# Designing a helical minibinder against a Sulfolobaceae AAA family ATPase

A phenylalanine on a loop marks one edge of this site, beside a stretch of helices rich in leucine and isoleucine. The target is an AAA family ATPase from Sulfolobaceae, possibly a single domain of it, and the binder is a 71-residue miniprotein that meets it mainly with two helices. All structures here are computed, and every effect on binding is a prediction drawn from them, not a measurement.

Target sequence: MISDEGNIILYFNDNRTIIPPPSVPSGLVKMLTILTAISLKPKVLAIDEIENSLHLKYIERLLDILDNFSNDTQIILTTHSPLVIDLVKPSDLIILYKEGSSTKIRRVNKKDEELRNYLVEKGITLSDAYFYGVL

Starting binder: QSKKEKKERKANLKYLLKIIAKLAKKNDKNKKDYIELLELLKEIAKGEGDGDDDEIIQEIDKLLKKFLKKS

Predicted complex (target, then binder):
């Protein structure tokens, strides 16, 4: 049986490739997998739970590098980490939630500058605002 | 941890590096980004501290040299 958590998914024109996480967690294996995936030049690269197996200090650099590749490949990340949420631009954040059996989506409806000013005024982080329900 | 787990990790790393070396096409648009990613990989390899990673670090260095020479 294959776990769906921690997958890396590559989308090409009319197919997709799913790379499951290794049986042994390793940040190095994960990083090499991501480098290999982006080298294949997919249309979309999806990385489930980007923070798993990686120390926070490496995640910030990884996110910067992935942003640079986003001109050629659409990159989609998922995360449960408040620390990762605090590293992304609010305009890039998509919030999924359940209402009954339906999955719903919403985006942050403030411009990045307005939200930044709001967060500074309130003395809270983006992840705080997310968990407080004010996004 | 176990000998089997270390063997699987090393095998995965070698396999991925072979793929990267084969796919290292002349994609100069992202050359700087590839260098930064390879340098990050080296830092992670040193931090995880497994004696087998010296071989992996050497392979990463070979790729870095290849990217630096293509400019």
């Amino acid at each position: 049986m294959i776990s769906d958590e921690g997958n890396i998914i590559l989308y090409f024109n009319d197919n997709r490739t799913i790379i499951p996480p290794p049986s042994v967690p390793s940040g190095l294996v994960k990083m090499l997998t991501i480098l290999t995936a982006i080298s294949l030049k997919p249309k979309v690269l999806a990385i489930d739970e980007i923070e798993n197996s990686l120390h926070l200090k490496y995640i910030e650099r990884l996110l910067d590098i992935l942003d640079n590749f986003s001109n050629d490949t659409q990159i989609i990340l998922t995360t449960h980490s408040p620390l990762v949420i605090d590293l992304v631009k609010p305009s890039d954040l998509i919030i999924l939630y359940k209402e009954g059996s339906s999955t719903k989506i919403r985006r942050v409806n403030k411009k990045d500058e307005e939200l930044r000013n709001y967060l500074v005024e309130k003395g809270i982080t983006l992840s705080d605002a997310y968990f407080y329900g004010v996004l | 941890q176990s000998k089997k787990e270390k063997k699987e990790r090393k095998a995965n790393l070698k396999y991925l590096l072979k793929i990267i070396a084969k796919l290292a096409k002349k994609n100069d648009k992202n050359k700087k980004d590839y260098i930064e990613l390879l340098e990050l990989l080296k830092e992670i390899a040193k931090g995880e501290g497994d004696g087998d990673d010296d071989e992996i670090i050497q392979e990463i260095d070979k790729l870095l040299k290849k990217f630096l020479k293509k400019s």

Each round edits the working design, meaning the best binder so far, and is judged against it.

## The central hydrophobic patch and its borders

Round 1 edits leucine 13 to alanine and glycine 47 to alanine. Binder Leu13 rests against target Leu28, Val29 and Leu32, while Gly47 has no lasting contact. As a result of the pair, predicted affinity increases, and both edits are carried forward. Ala13 only brushes target Leu28 and Leu32, and Ala47 grazes Tyr58. The smaller residue at 13 may let the first helix settle, and alanine favors a helix more than glycine does, but the two effects cannot be separated.

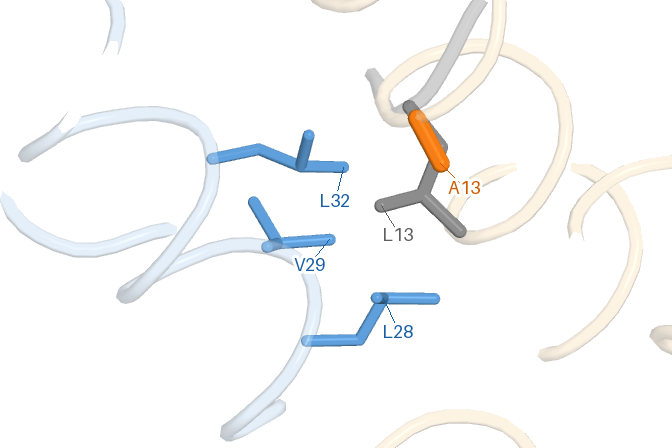
Leucine 13 to alanine beside target Leu28, Val29 and Leu32, with the old side chain gray, the new one orange and target residues blue, as in all close-ups. Here and below, any dashes link polar atoms that lie close in one sampled model; only those that persist from model to model count as bonds in the text.

Round 2 edits arginine 9 to leucine, lysine 29 to tyrosine and leucine 40 to tyrosine. Binder Arg9 touches target Ser26, Lys29 forms a salt bridge with Asp72, and Leu40 lies among Met31, Tyr58, Arg61 and Leu62. The model suggests that these edits leave affinity far lower than before, and they are dropped. No reliable bound arrangement emerges. Tyrosine may be too bulky for position 40, though either other edit could contribute.

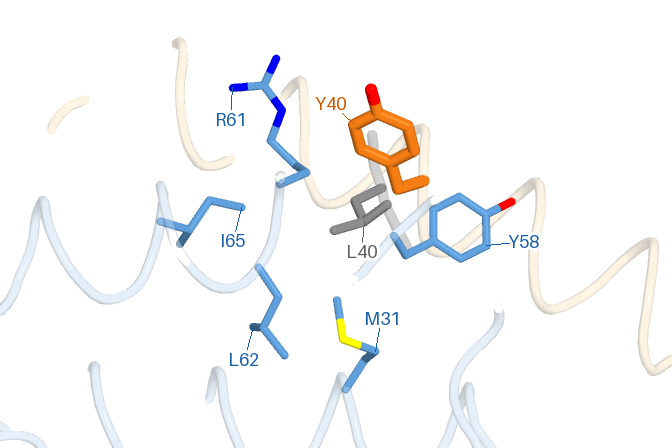
Leucine 40 to tyrosine, with target Met31, Tyr58, Arg61, Leu62 and Ile65.

Round 3 edits leucine 37 to methionine, where the leucine contacts target Leu35 and Ile65. With this edit, the binder is predicted to hold the target more tightly, and Met37 joins the working design. It keeps both partners and also reaches target Phe69. A longer, unbranched side chain probably follows this hydrophobic surface more easily.

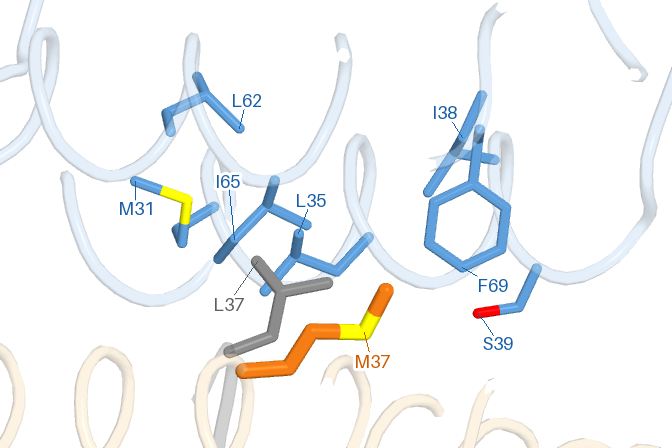
Leucine 37 to methionine, with target Met31, Leu35, Ile65 and Phe69 among the surrounding residues.

Round 4 edits leucine 40 to glutamate, isoleucine 44 to arginine and glutamate 48 to histidine. Binder Leu40 and Ile44 share target Met31 and Tyr58, and also touch Arg61 and Leu28 respectively. Binder Glu48 hydrogen-bonds to the backbone of target Gly27 and Leu28. In silico, the combination should lower affinity sharply, so it is discarded. The binder can no longer be placed with confidence. Putting charges against a greasy surface while disturbing the backbone bonds is a plausible cause.

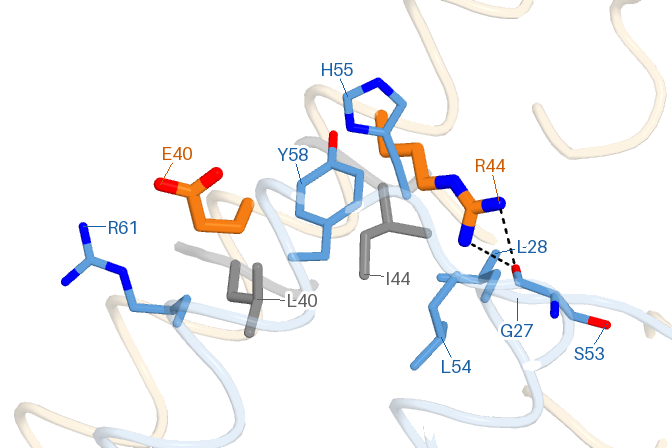
Isoleucine 44 to arginine and leucine 40 to glutamate, near target Gly27, Leu28, Tyr58 and Arg61.

## The Val24 loop and the helix faces

Round 5 edits glutamate 8 to isoleucine. In the current working design, binder Glu8 has no consistent partner. After the edit, predicted affinity holds, and the glutamate stays. Ile8 merely skims target Val24, probably burying too little surface to matter.

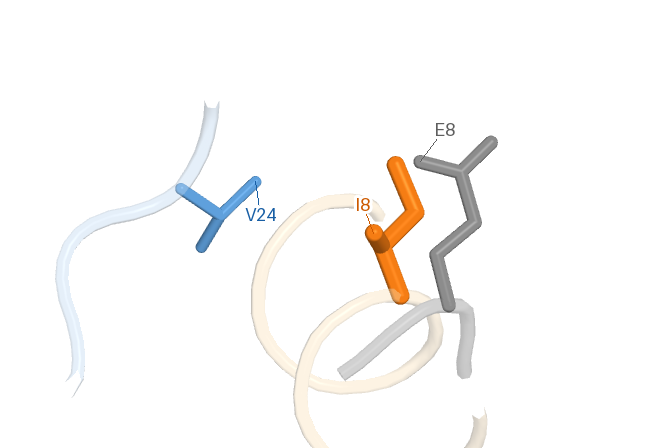
Glutamate 8 to isoleucine beside target Val24.

Round 6 edits glutamine 1 to arginine, leucine 16 to isoleucine and glutamate 36 to methionine. Binder Gln1 grazes target Val24, Leu16 sits against Leu32 and Thr36, and Glu36 leans on Ile65. The model suggests that the set leaves affinity much lower than before, and it is not kept. Arg1 finds no partner, Met36 retains target Ile65, and Ile16 loses Thr36. Isoleucine branches close to the backbone and may fit less well at 16, but that edit is not tested alone.

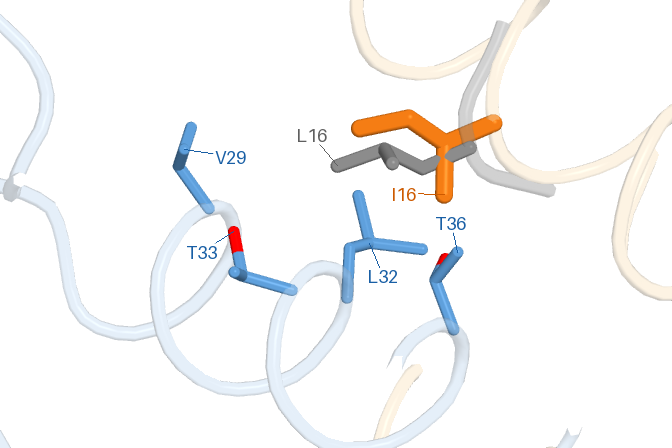
Leucine 16 to isoleucine, with target Val29, Leu32, Thr33 and Thr36.

Round 7 edits leucine 23 to isoleucine, isoleucine 44 to leucine and alanine 45 to isoleucine. Binder Leu23 meets target Ser39 and Leu40, Ile44 meets Leu28, Met31 and Tyr58, and Ala45 meets Leu28. This version is predicted to bind far more loosely and is set aside. The edited positions keep their partners, and Leu44 adds target Gly27, but binder Tyr34 loses its hydrogen bond to target Ser39. Those changes hardly explain so large a drop, although extra bulk at 45 could crowd target Leu28.

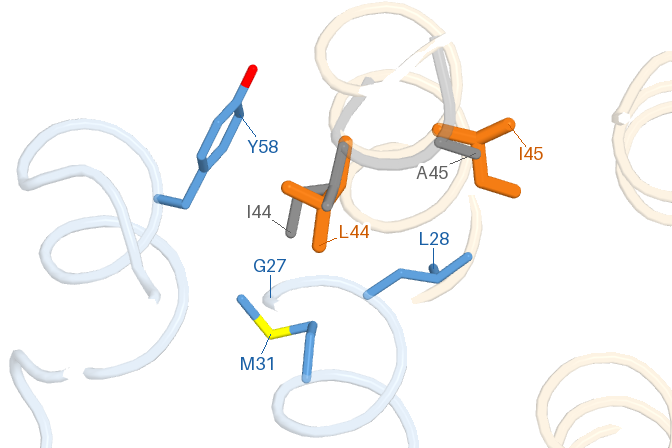
Isoleucine 44 to leucine and alanine 45 to isoleucine, with target Gly27, Leu28, Met31 and Tyr58.

## The polar rims at Lys41 and Gly27

Round 8 edits asparagine 27 to lysine, in a binder loop where the asparagine lightly touches target Lys41. In silico, the edit should lower affinity, and Asn27 is retained. Lys27 makes no lasting contact, and the bond from binder Tyr34 to target Ser39 disappears. Repulsion between the lysines is conceivable, but the contacts do not establish it.

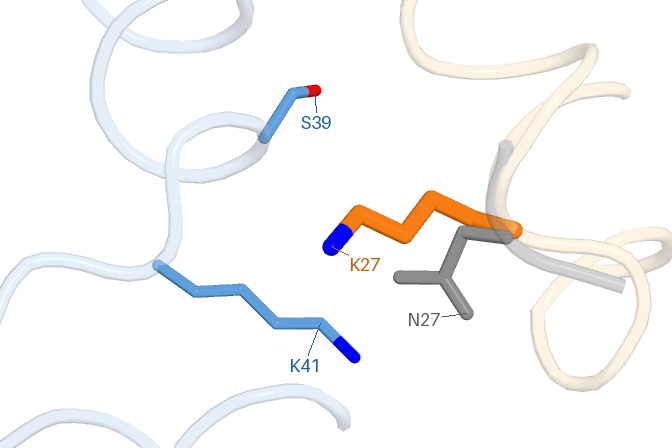
Asparagine 27 to lysine near target Ser39 and Lys41.

Round 9 edits glutamate 48 to tyrosine. Binder Glu48 lies against target Gly27 and hydrogen-bonds to the backbone there and at Leu28. As a result of the edit, predicted affinity decreases, so the glutamate remains. Tyr48 does not engage the target, and binder Tyr34 again loses target Ser39. A carboxylate suits the free backbone NH groups at the start of a helix, and tyrosine probably cannot supply that cap.

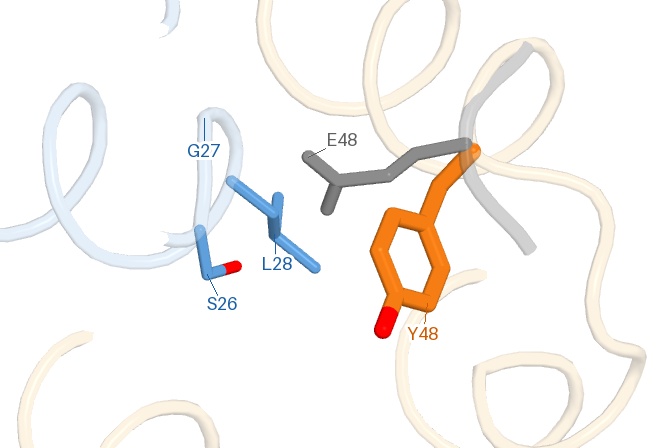
Glutamate 48 to tyrosine, with target Ser26, Gly27 and Leu28.

Round 10 edits lysine 29 to arginine. Binder Lys29 now sits near the like charge of target Lys41. The model suggests that the edit leaves affinity about where it was, and it is not adopted. Arg29 forms a salt bridge with target Asp72 but stays close to Lys41. Exposed salt bridges often add little, and the unfavorable neighbor remains.

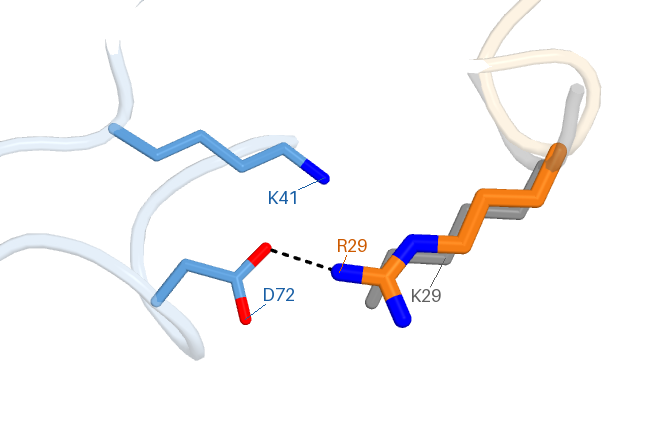
Lysine 29 to arginine, with target Lys41 and Asp72.

## The surface along Leu32 and Leu35

Round 11 edits leucine 16 to isoleucine and methionine 37 to threonine. Binder Leu16 covers target Leu32 and Thr36, while Met37 spans Leu35, Ile65 and Phe69. With these edits, the binder is expected to bind much more loosely, and neither is kept. The pose shifts, bringing Ile16 to target Thr33 and Thr37 to Leu35, Thr36 and Ser39, while binder Leu23 loses target Ser39 and Leu40. Short, polar threonine probably cannot bridge the patch as methionine does, though Ile16 also featured in the large predicted loss of round 6.

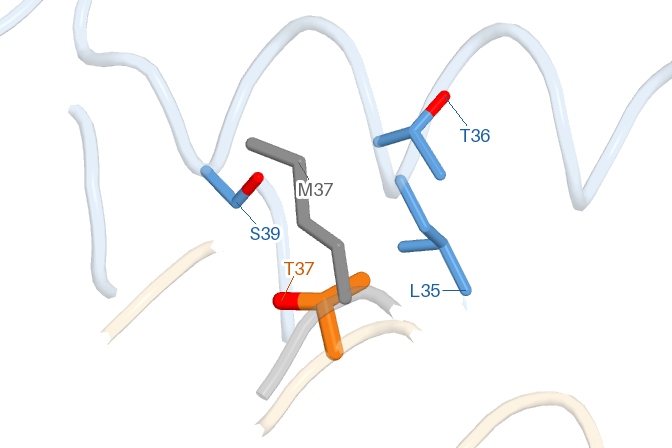
Methionine 37 to threonine near target Leu35, Thr36 and Ser39, with the old binder overlaid on the new pose.

Round 12 edits leucine 17 to proline and isoleucine 44 to lysine. Binder Leu17 touches target Leu32, and Ile44 sits among Leu28, Met31 and Tyr58. In silico, the pair should weaken binding severely, and it is dropped. The prediction settles on no trustworthy complex. Proline tends to break a helix and lysine brings charge to a hydrophobic patch, so either could be responsible.

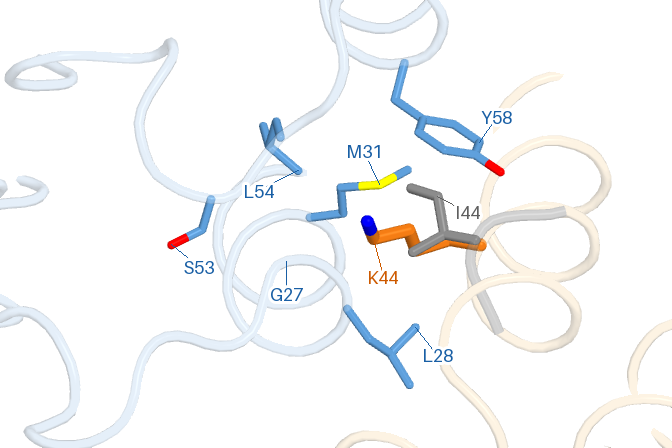
Isoleucine 44 to lysine, with target Leu28, Met31, Leu54 and Tyr58 among its neighbors.

Round 13 edits isoleucine 20 to valine, aspartate 33 to phenylalanine and glycine 51 to aspartate. Binder Ile20 touches target Thr36, Asp33 hydrogen-bonds to Asn68 and lies against Phe69, and Gly51 has no partner. As a result of these edits, predicted affinity increases, and all three enter the working design. Val20 contacts target Leu35 and Thr36, Phe33 nestles among Leu35, Ile38, Ile65 and Phe69, and Asp51 stays clear of the target. Burying the aromatic ring is an appealing explanation, but no variant isolates it.

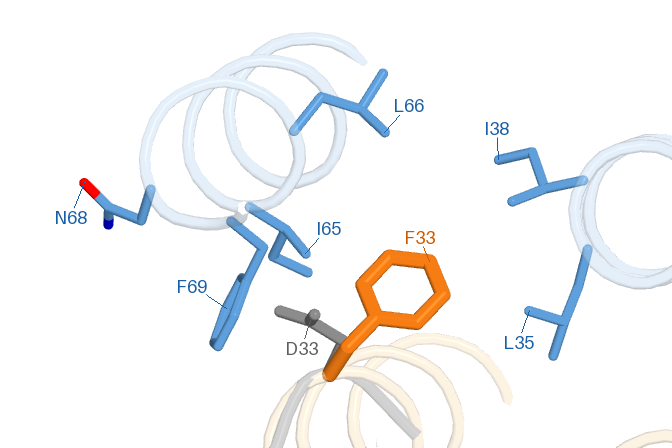
Aspartate 33 to phenylalanine, with target Leu35, Ile38, Ile65, Asn68 and Phe69.

Round 14 edits valine 20 to tryptophan, where the valine fits against target Leu35 and Thr36. The model suggests that this leaves affinity lower than before, and Val20 stays. Trp20 keeps target Leu35 and hydrogen-bonds to Ser39, but binder Phe33 loses target Leu35 and Ile38. The large ring appears to gain its bond at the expense of neighboring packing.

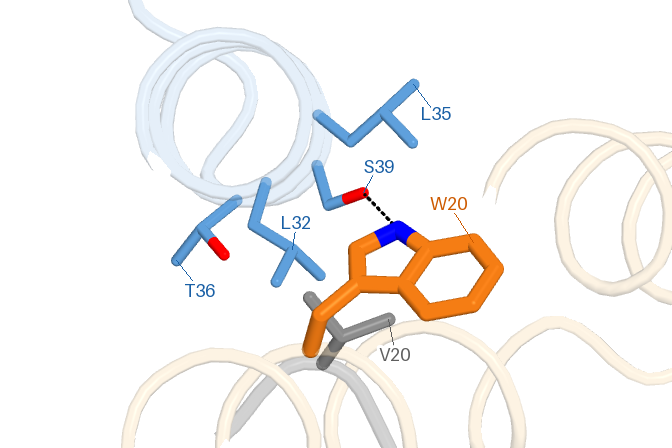
Valine 20 to tryptophan, with target Leu32, Leu35, Thr36 and Ser39.

## The Ser23 loop and the binder's periphery

Round 15 edits glutamate 8 to isoleucine, tyrosine 15 to glutamate and aspartate 53 to asparagine. Binder Glu8 now hydrogen-bonds to target Ser23 and touches Val24, while Tyr15 and Asp53 have no regular partners. This variant is predicted to bind far more loosely and is discarded. Ile8 keeps only target Val24, Glu15 touches nothing, and Asn53 grazes Leu28. Binder Val20 and Phe33 both lose target Leu35. The effect may be indirect, perhaps through the binder's own fold, since the local changes explain little.

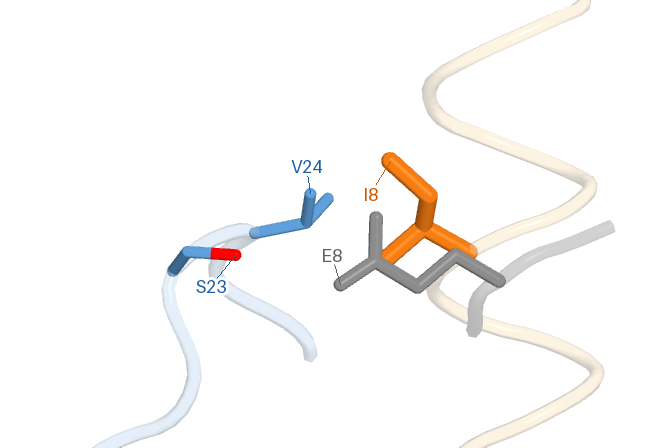
Glutamate 8 to isoleucine, with target Ser23 and Val24.

Round 16 edits glutamate 8 to isoleucine and asparagine 27 to lysine. Binder Glu8 has the same partners, and Asn27 now hydrogen-bonds to target Lys41. In silico, the pair should not appreciably alter affinity, and the working design stands. Both hydrogen bonds vanish, while Ile8 still touches target Val24. Neither bond seems essential, which points toward the other edits in round 15 and suggests that the cost of Lys27 in round 8 depends on context.

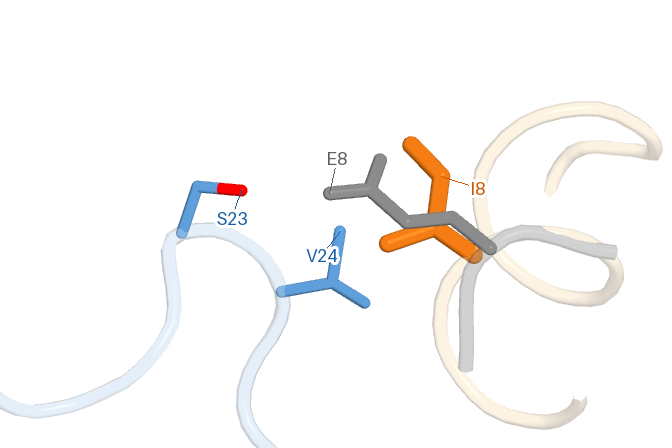
Glutamate 8 to isoleucine beside target Ser23 and Val24.

## From Phe69 across to Leu28

Round 17 edits phenylalanine 33 to aspartate and leucine 41 to alanine. Binder Phe33 contacts target Leu35, Ile38, Ile65 and Phe69, and Leu41 contacts Leu28, Met31 and Leu32. As a result of the pair, predicted affinity decreases, and both are dropped. Asp33 regains target Asn68 and keeps only Phe69 of the ring's partners, while Ala41 scarcely reaches those of the leucine. Reduced hydrophobic burial at either position could account for the loss.

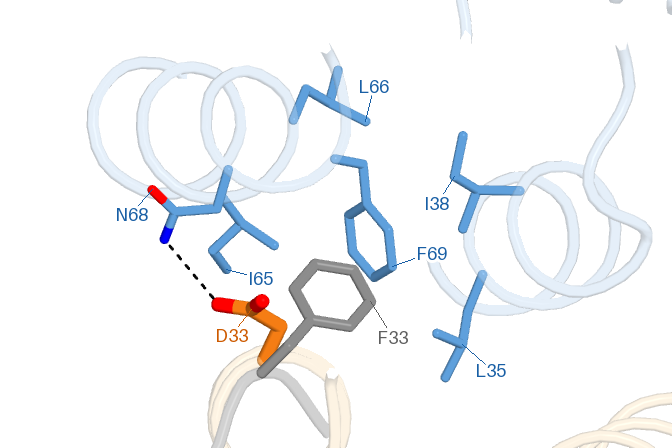
Phenylalanine 33 to aspartate, with target Leu35, Ile38, Ile65, Asn68 and Phe69.

Round 18 edits glutamate 5 to leucine, leucine 23 to arginine and tyrosine 34 to leucine. Binder Glu5 touches target Val24, Leu23 meets Ser39 and Leu40, and Tyr34 rests on Leu35 while hydrogen-bonding to Ser39. The model suggests that these edits leave affinity far lower than before, so none is kept. Leu5 retains its partner, and Arg23 adds a bond to the backbone of target Ser39, but Leu34 only brushes Leu35. Losing the tyrosine's ring and hydroxyl may matter, though the other edits cannot be cleared.

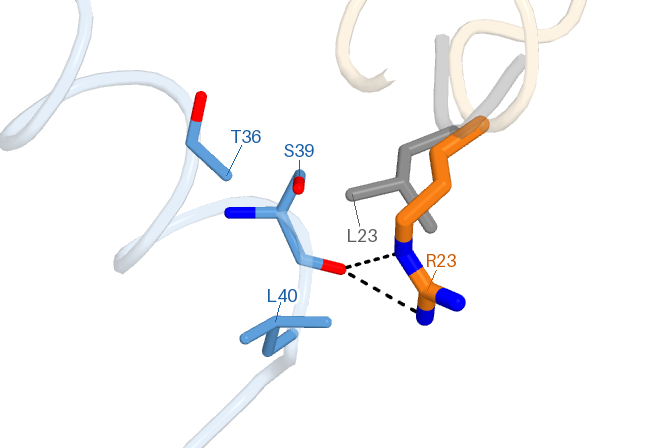
Leucine 23 to arginine, with target Thr36, Ser39 and Leu40.

Round 19 edits leucine 41 to phenylalanine. Binder Leu41 sits among target Leu28, Met31 and Leu32. With this edit alone, the binder is predicted to bind far more loosely, and the leucine stays. No dependable binding mode is found. The space probably fits leucine closely and cannot accept a rigid ring.

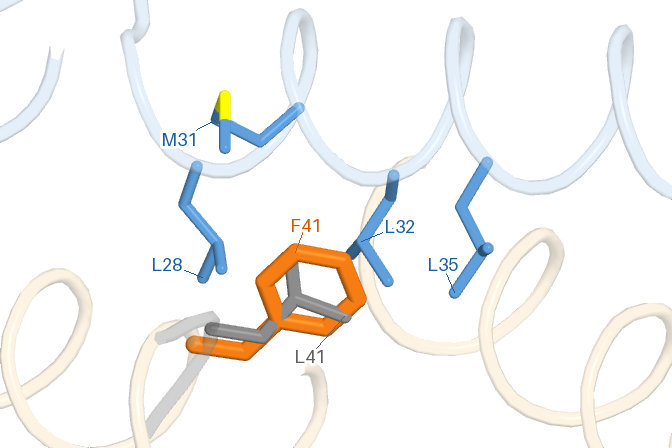
Leucine 41 to phenylalanine, with target Leu28, Met31, Leu32 and Leu35.

## What the target wants from a binder

The best design is the one from round 13, carrying Ala13, Val20, Phe33, Met37, Ala47 and Asp51. Its modeled interface is confident, and it is predicted to bind far better than the starting binder.

Final binder: QSKKEKKERKANAKYLLKIVAKLAKKNDKNKKFYIEMLELLKEIAKAEGDDDDDEIIQEIDKLLKKFLKKS

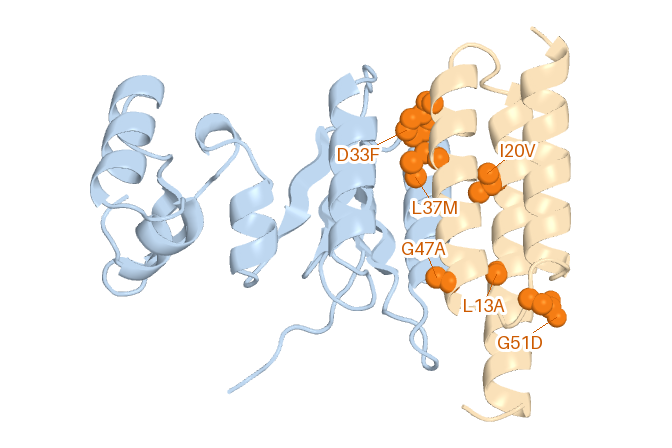
The final complex, with the target pale blue, the binder pale orange and side chains that differ from the start shown as orange spheres.

The predictions favor a closely fitted hydrophobic face on the binder's second helix. Leu41 meets target Leu28, Met31 and Leu32, while Leu40 and Ile44 cover Met31 and Tyr58. Flexible Met37, the only edit predicted to help on its own, lies across target Met31, Leu35, Leu62 and Ile65 in the final model. Phe33 extends this face to target Ile38 and Phe69. On the first helix, the favored design has modest aliphatic side chains, with Ala13 at target Leu28, Leu16 and Leu17 at Leu32, Val20 at Leu35 and Thr36, and Leu23 at Ser39 and Leu40.

Among polar contacts, the predictions favor binder Glu48 capping the target backbone at Gly27 and Leu28. The bond from binder Tyr34 to target Ser39 also looks worth preserving, since its loss repeatedly accompanies weaker predicted binding. Edits at binder positions 8 and 29 offer little by comparison.

The clearest things to avoid are phenylalanine at 41, tryptophan at 20 and tyrosine at 48, each predicted to weaken binding by itself. Charges at 40 or 44, proline at 17, isoleucine at 16 and threonine at 37 are also suspect, though they appear only alongside other edits. Across the central patch, the predictions favor side chains that match the available space over ones that simply add hydrophobic bulk.